Target, a DUF6299 domain-containing protein (possibly a single domain of it): MSSRPALATAAGATLLLLAAGPAAPAEPYETVSVDPTGRVAADGAVTLSGTYRCTGGTGPVFVSSSVGQGSPTVKHGIGGTRAVCDGMDHRWENTGKPTPGHLKPGAARGEATLMELRPEGGLPLPRFHAAQQQDITLTEG

Starting nanobody, numbered sequentially along the chain rather than by an antibody scheme: QVQLVESGGALVQPGGSLRLSCAASGFSIWNAAVRWYRQAPGKEREWVAGMIPSLSLTSYEDSVKGRFTISRDDARNTVYLQMNSLKPEDTAVYYCNVYGRGEYWGQGTQVTVSS

This is the structural model for those sequences.
């Protein structure tokens, strides 16, 4: 390289085609998040929400979520919603009613996953595209 | 650390019932596929039933439909297989399997259906 580093080879890489080596900053191709606040209604219904981005696979993709308080190993499922996997950011919202009296306003642990159901015989096999565990706060409402 | 512990296997007569349990620790079954497999002597392990709790999805192998029911108890982080109208061909070691951010197997529980 005369007086220019690999980018000087890039005079030919004034065509960014040569500089296309790496690397656009890696966008996370797939991600899911849980909002730091969820809701628990008087009737015990819990709503979690967040954002996601995914790209398609061979089967449908769902955002599934859960929440726990107290024991670190006990979690209550809060719905699953069909995802739109078009490479764009989207929001998700799941509402479910775990057993009454188990979840209260206050600190909690949330989890969300992007789960694809791949075609198989019998039970479709899940493939996990992304997951996040998040400390959250449940508020009345 | 993920652990799966099956229980409930026993010797029963044809037409009897058993309930198998798979207690999980170290992860939540909600965000996983939980499956029951069985392996009879001299045969390959075969899928019997499964569920994906977050999607309310259950599915059964044809020979057990209507006789076996998979269910769960979220508070105990446990999946059950209720087996009714048992037949000698249901004799096998039954394994719990969890498929998620890894695949985990229990050690199995023996079910024997014999007159």
């Amino acid at each position: 390289m005369s007086s220019r580093p690999a980018l000087a080879t890039a005079a030919g890489a004034t065509l960014l085609l040569l500089a296309a080596g790496p690397a656009a900053p890696a966008e996370p191709y797939e991600t899911v998040s849980v909002d730091p606040t969820g809701r628990v209604a008087a009737d015990g219904a819990v709503t979690l929400s967040g954002t996601y981005r995914c790209t398609g696979g061979t089967g449908p993709v769902f955002v599934s979520s859960s929440v726990g308080q107290g024991s670190p190993t006990v979690k209550h499922g809060i719905g699953g919603t069909r995802a739109v996997c078009d490479g764009m950011d989207h929001r998700w919202e799941n509402t479910g009613k775990p057993t009454p009296g188990h979840l209260k306003p206050g600190a909690a642990r949330g989890e969300a996953t992007l789960m694809e159901l791949r075609p198989e015989g019998g039970l479709p096999l899940p493939r996990f595209h992304a997951a996040q565990q998040q400390d959250i706060t449940l508020t009345e409402g | 650390q993920v652990q799966l512990v099956e229980s409930g296997g026993a010797l029963v007569q044809p037409g009897g019932s058993l309930r198998l349990s798979c207690a999980a620790s170290g992860f939540s079954i909600w965000n996983a596929a939980v499956r029951w497999y069985r392996q009879a002597p001299g045969k390959e392990r075969e899928w019997v039933a499964g569920m994906i709790p977050s999607l309310s999805l259950t599915s059964y192998e044809d020979s057990v439909k209507g006789r076996f029911t998979i269910s769960r108890d979220d508070a105990r982080n446990t999946v059950y297989l209720q087996m009714n109208s048992l037949k000698p061909e249901d004799t096998a070691v039954y394994y719990c399997n969890v498929y998620g951010r890894g695949e985990y197997w229990g050690q199995g529980t023996q079910v024997t259906v014999s007159s």

The site on the target comprised strand residues, including F62, S64 to S66, E111, T113, M115, L117, L125, P126 and F128, and loop residues, including T73 to K75 and G122 to P124. All structures and effects described here are a model's predictions and have not been verified by measurement. Each round tested an edit on the parent sequence, the best design up to that point.

The first round tested L57E in the binder's CDR2. The model could not place the starting nanobody reliably, so L57 had no known contacts. Predicted affinity was lower, and the edit was dropped. The variant could not be placed either, leaving the cost of exchanging leucine for a charged side chain unexplained.

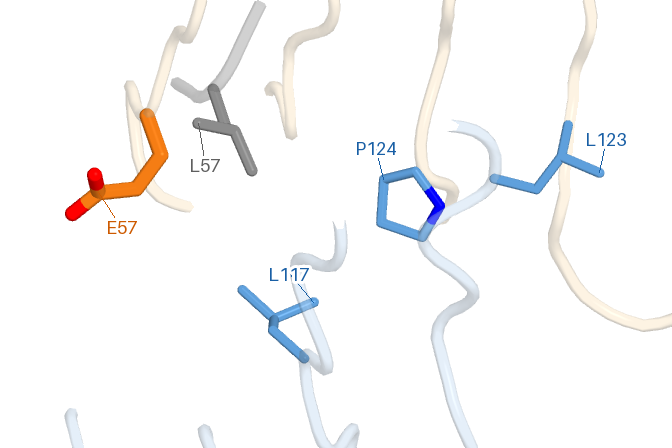
L57E near target L117, L123 and P124, with the old side chain in gray, the new one in orange and target residues in blue. Here and below, any dashes link polar atoms that lie close in one sampled model; the discussion ignores those that don't recur across predictions.

N31E replaced a neutral CDR1 amide, also without assignable contacts, with a longer acid. Predicted affinity hardly moved, and the parent sequence stayed. The binding orientation remained uncertain, so this said little about what the position preferred.

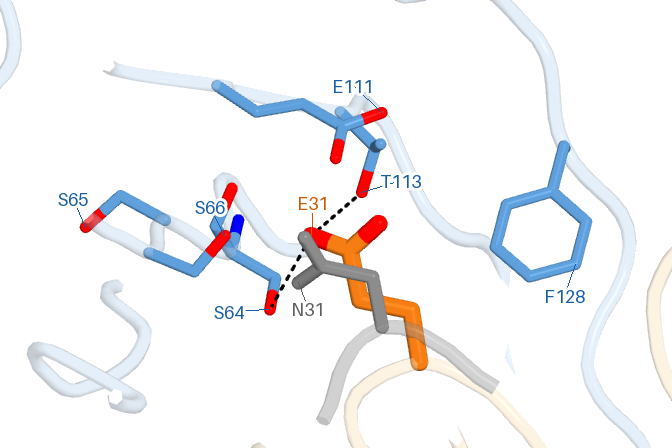
N31E with target S64, S65, S66, E111, T113 and F128.

R35L removed a positive charge at the end of CDR1, where the arginine's partners were still undefined. The edit was predicted to diminish binding and was discarded. No dependable pose emerged to show whether the arginine's charge or its reach was missed.

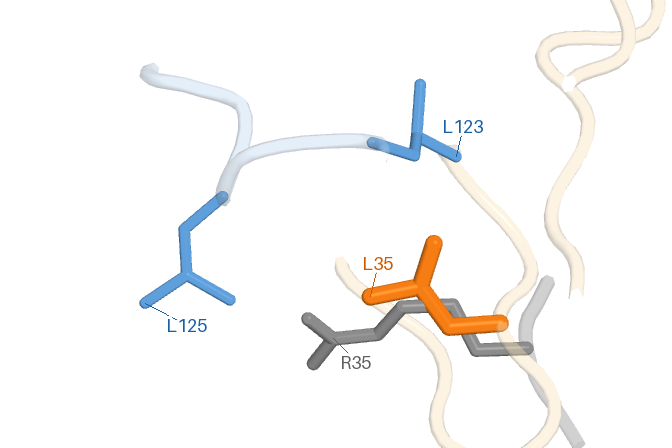
R35L beside target L123 and L125.

R101L made the same exchange in CDR3, again at a residue with no established contacts. It was computed to be neutral and was not kept. The complex was still too uncertain to interpret.

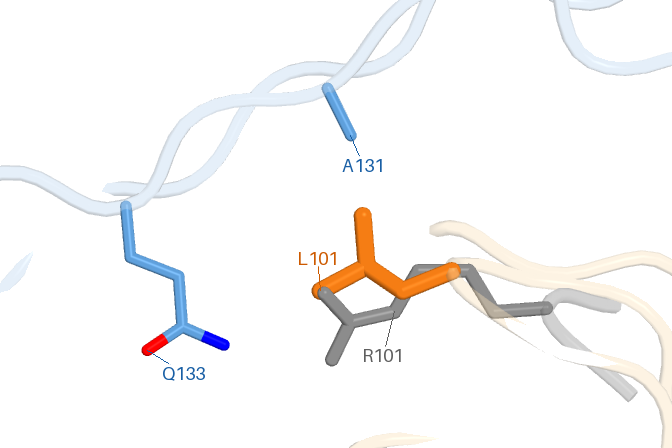
R101L with target A131 and Q133.

I52M swapped a branched CDR2 side chain, whose partners were unknown, for a longer, unbranched one. Predicted affinity was higher, and this variant became the parent sequence. The nanobody now had a defined pose, with M52 resting against target L117, L123 and P124. A flexible, nonpolar side chain may have helped this version of the loop settle onto that hydrophobic patch.

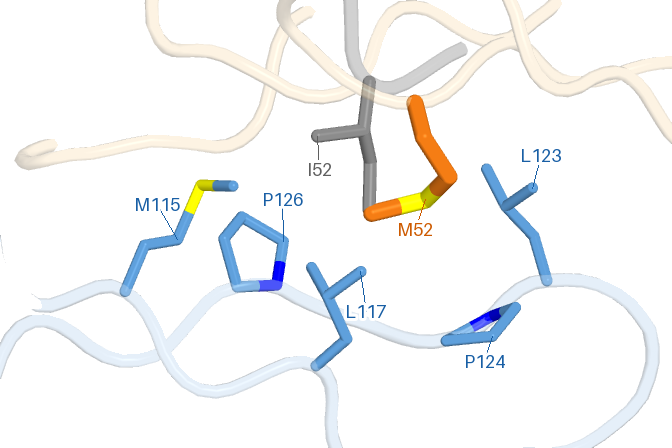
I52M among target M115, L117, L123, P124 and P126.

A33F greatly enlarged a CDR1 residue that lay against target P126. By the model, the variant was far less likely to bind, and it was rejected. The defined pose disappeared, perhaps because this arrangement of the loops could not easily accommodate a ring.

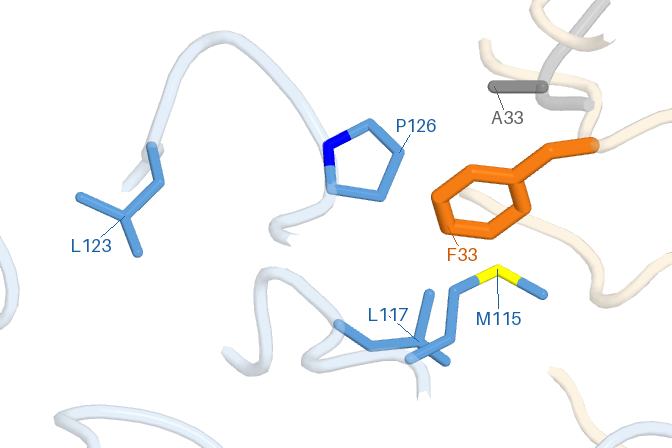
A33F with target M115, L117, L123 and P126.

P53I replaced the CDR2 proline that touched target M115. The edit was predicted to boost binding greatly and was carried forward. I53 itself made no consistent contact with the target, but other binder residues shifted. M52 gained target M115 and P126 while leaving P124, R35 moved from target L123 to L125, and A33 lost its close contact with P126. The benefit was probably indirect: proline restricts the backbone, and replacing it may have let CDR2 seat its other side chains better.

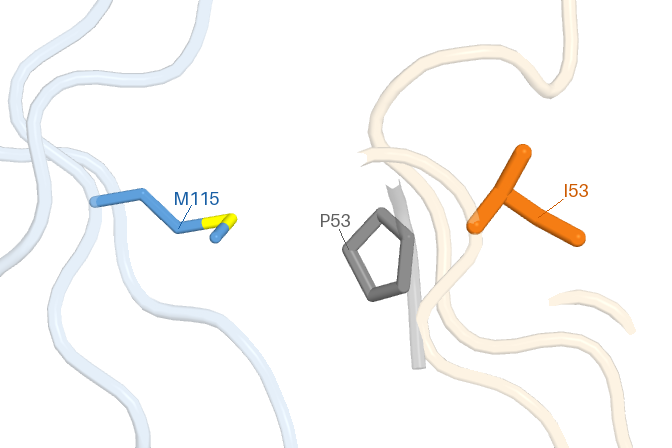
P53I next to target M115.

A33F was tried again on the new parent sequence, in which A33 only grazed target L123 to P126. Predicted affinity was essentially unchanged, and alanine was retained. F33 pressed against target P124 and P126, and framework W47 shifted from target G122 to L123. Meanwhile, binder R35 lost L125 and binder L57 lost P124. The ring seemed to fit here at its neighbors' expense.

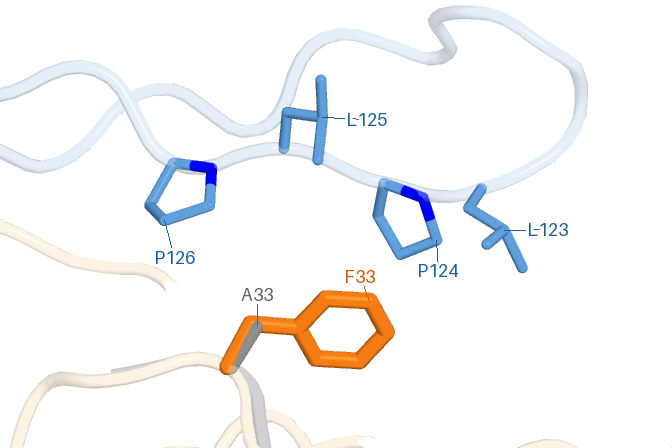
A33F alongside target L123, P124, L125 and P126.

R101Y put an aromatic ring in CDR3, where the arginine just brushed target F128. The edit was computed to be neither favorable nor unfavorable, so the parent sequence stood. Y101 did pack against F128, but that contact apparently added little.

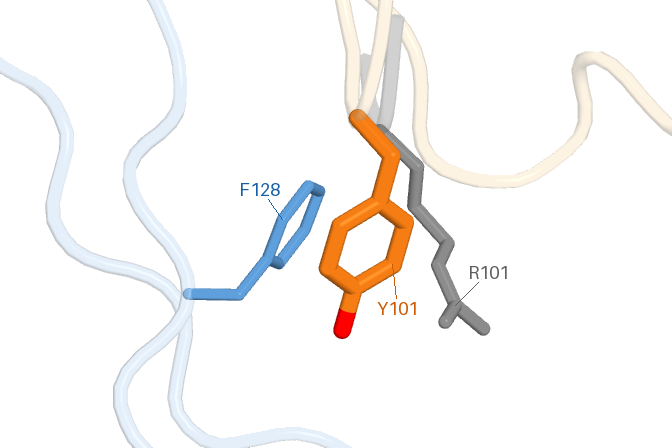
R101Y beside target F128.

L55Y altered a CDR2 leucine nestled among target F62, G80, M115 and L117. Predicted affinity was much lower, and the edit was dropped. Y55 kept F62, M115 and L117 but lost G80. Binder W30 slid from target S64, S65 and K75 toward G77. R35 gained target L123 and R101 formed a salt bridge with target E111, but these did not compensate. The larger, hydroxyl-bearing ring probably fit the leucine's niche poorly and shifted the binder enough to unseat W30.

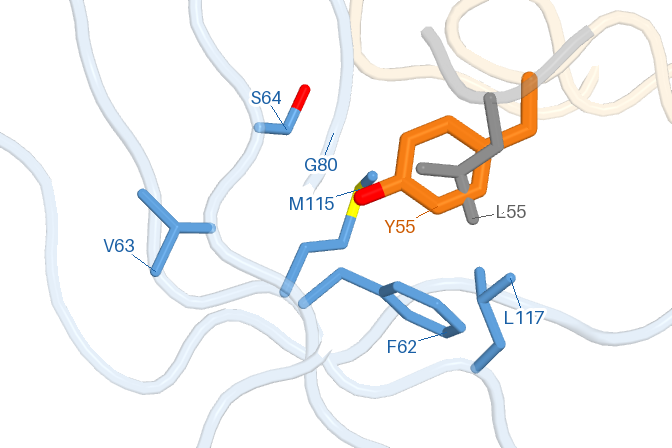
L55Y among target F62, V63, S64, G80, M115 and L117.

V34M lengthened a CDR1 residue that had only marginal contact with target L123. It was computed to be strongly unfavorable and was set aside. The model no longer settled on a pose. This position usually faces the nanobody's core, so methionine may have disturbed the support beneath the loop, though the contacts could not confirm this.

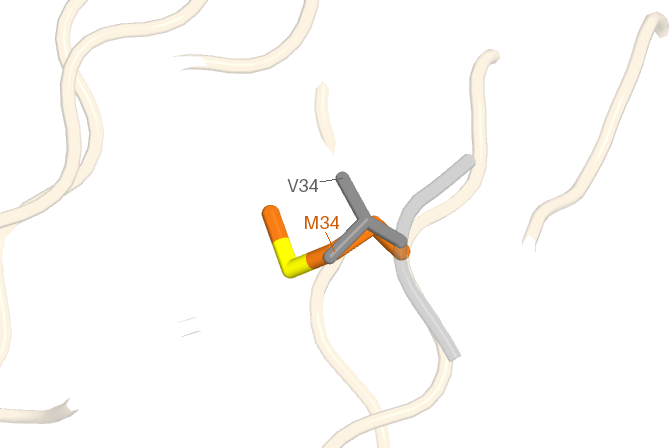
V34M, with no target residue close enough to be drawn.

R101I returned to the CDR3 arginine and its glancing contact with target F128. The variant was about as likely to bind as the parent sequence, by the model, and was not adopted. I101 packed against F128, as tyrosine had. With leucine, tyrosine and isoleucine all making little difference, this position appeared tolerant and peripheral.

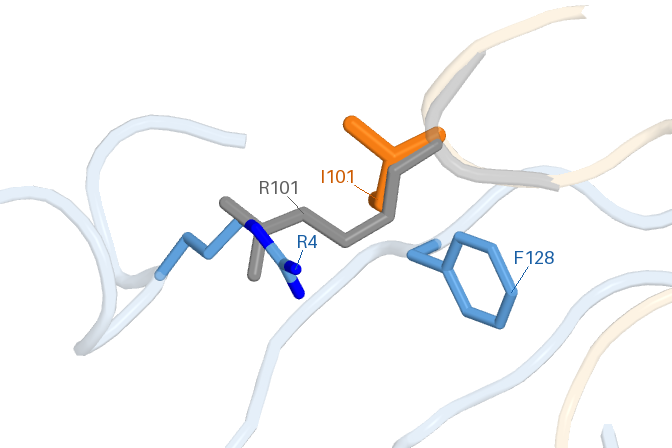
R101I with target R4 and F128.

S54A removed a hydroxyl from CDR2, where the serine lightly touched target S64, G79, G80 and M115. The edit was predicted to boost binding and joined the parent sequence. A54 kept the same light contacts. Elsewhere, binder R35 gained target L123, and framework D74 lost a backbone-to-backbone hydrogen bond with target T99. These changes did not clearly explain the gain, though alanine may have spared the cost of partly burying an unpaired hydroxyl.

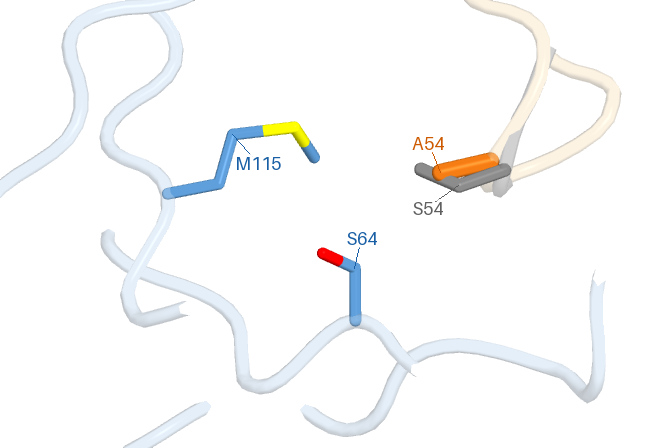
S54A near target S64 and M115.

A33F was then tested with A54 in place, A33 still skimming target L123 to P126. Predicted affinity was far lower, and the parent sequence was kept. F33 again met P124 and P126, binder W47 gained target L123, and D74 recovered its backbone hydrogen bond with T99. However, binder R35 lost target L125, M52 lost P126 and L55 lost L117. The ring apparently competed with its neighbors, this time disrupting the hydrophobic contacts of M52 and L55. Its cost depended on the surrounding sequence, but it helped in none of the backgrounds tested.

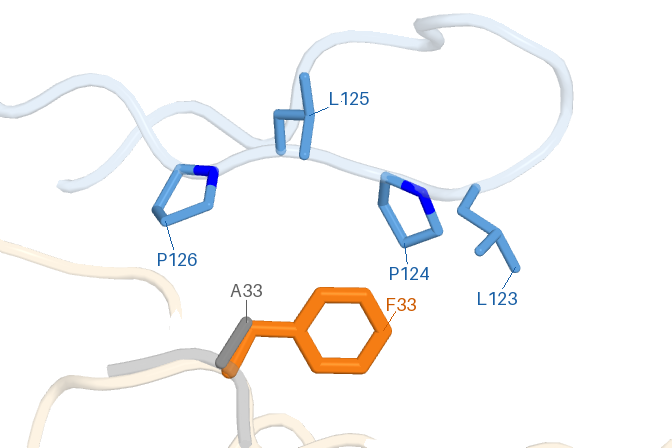
A33F on the A54 background, with target L123, P124, L125 and P126.

M52I restored the original CDR2 isoleucine in place of a methionine that contacted target M115, L117 and P126. The reversal was predicted to leave binding much the same, and M52 stayed. I52 held M115 and L117 and traded P126 for L123, while binder A33 picked up P126 and L57 lost P124. Methionine's earlier advantage thus seemed to depend on context: with I53 and A54 present, either side chain could cover the patch.

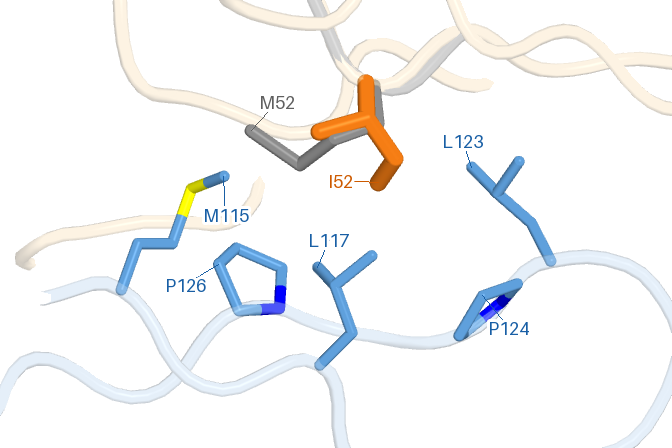
M52I among target M115, L117, L123, P124 and P126.

The best design overall carried I52M, P53I and S54A, with a confidently modelled interface and far higher predicted affinity than the start: QVQLVESGGALVQPGGSLRLSCAASGFSIWNAAVRWYRQAPGKEREWVAGMMIALSLTSYEDSVKGRFTISRDDARNTVYLQMNSLKPEDTAVYYCNVYGRGEYWGQGTQVTVSS

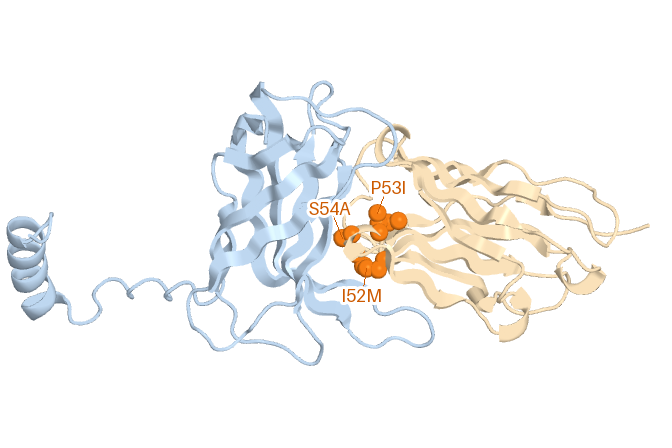
The whole final complex, with the target in pale blue, the binder in pale orange and side chains that differ from the start as orange spheres.

For this target, the predictions favored nonpolar, aliphatic side chains in CDR2: leucine at 55 against target F62, G80, M115 and L117, methionine or isoleucine at 52 against M115 and L117, and leucine at 57 against P124. Between them, isoleucine was preferred to proline at 53 and alanine to serine at 54, although neither packed closely on the target.

In CDR1, W30 spread across target S64 to S66, K75, E111 and T113. N31 hydrogen-bonded to S64 and T113 and touched F128, while the long side chain of R35 lay against L123 and L125. Binder Y99 covered target L125 and P126, W47 and S59 met G122, S28 touched K75, and D74 engaged H76 and the backbone of G77. Of these, W30, Y99, W47, S59, S28 and D74 were never varied, so their importance was inferred from the structure alone.

The predictions argued against added bulk at binder positions 33, 34 and 55 and, on the weaker evidence of unplaced complexes, against glutamate at 57 and leucine at 35. Position 101 accepted several side chains, but closer packing there on target F128 brought no predicted gain.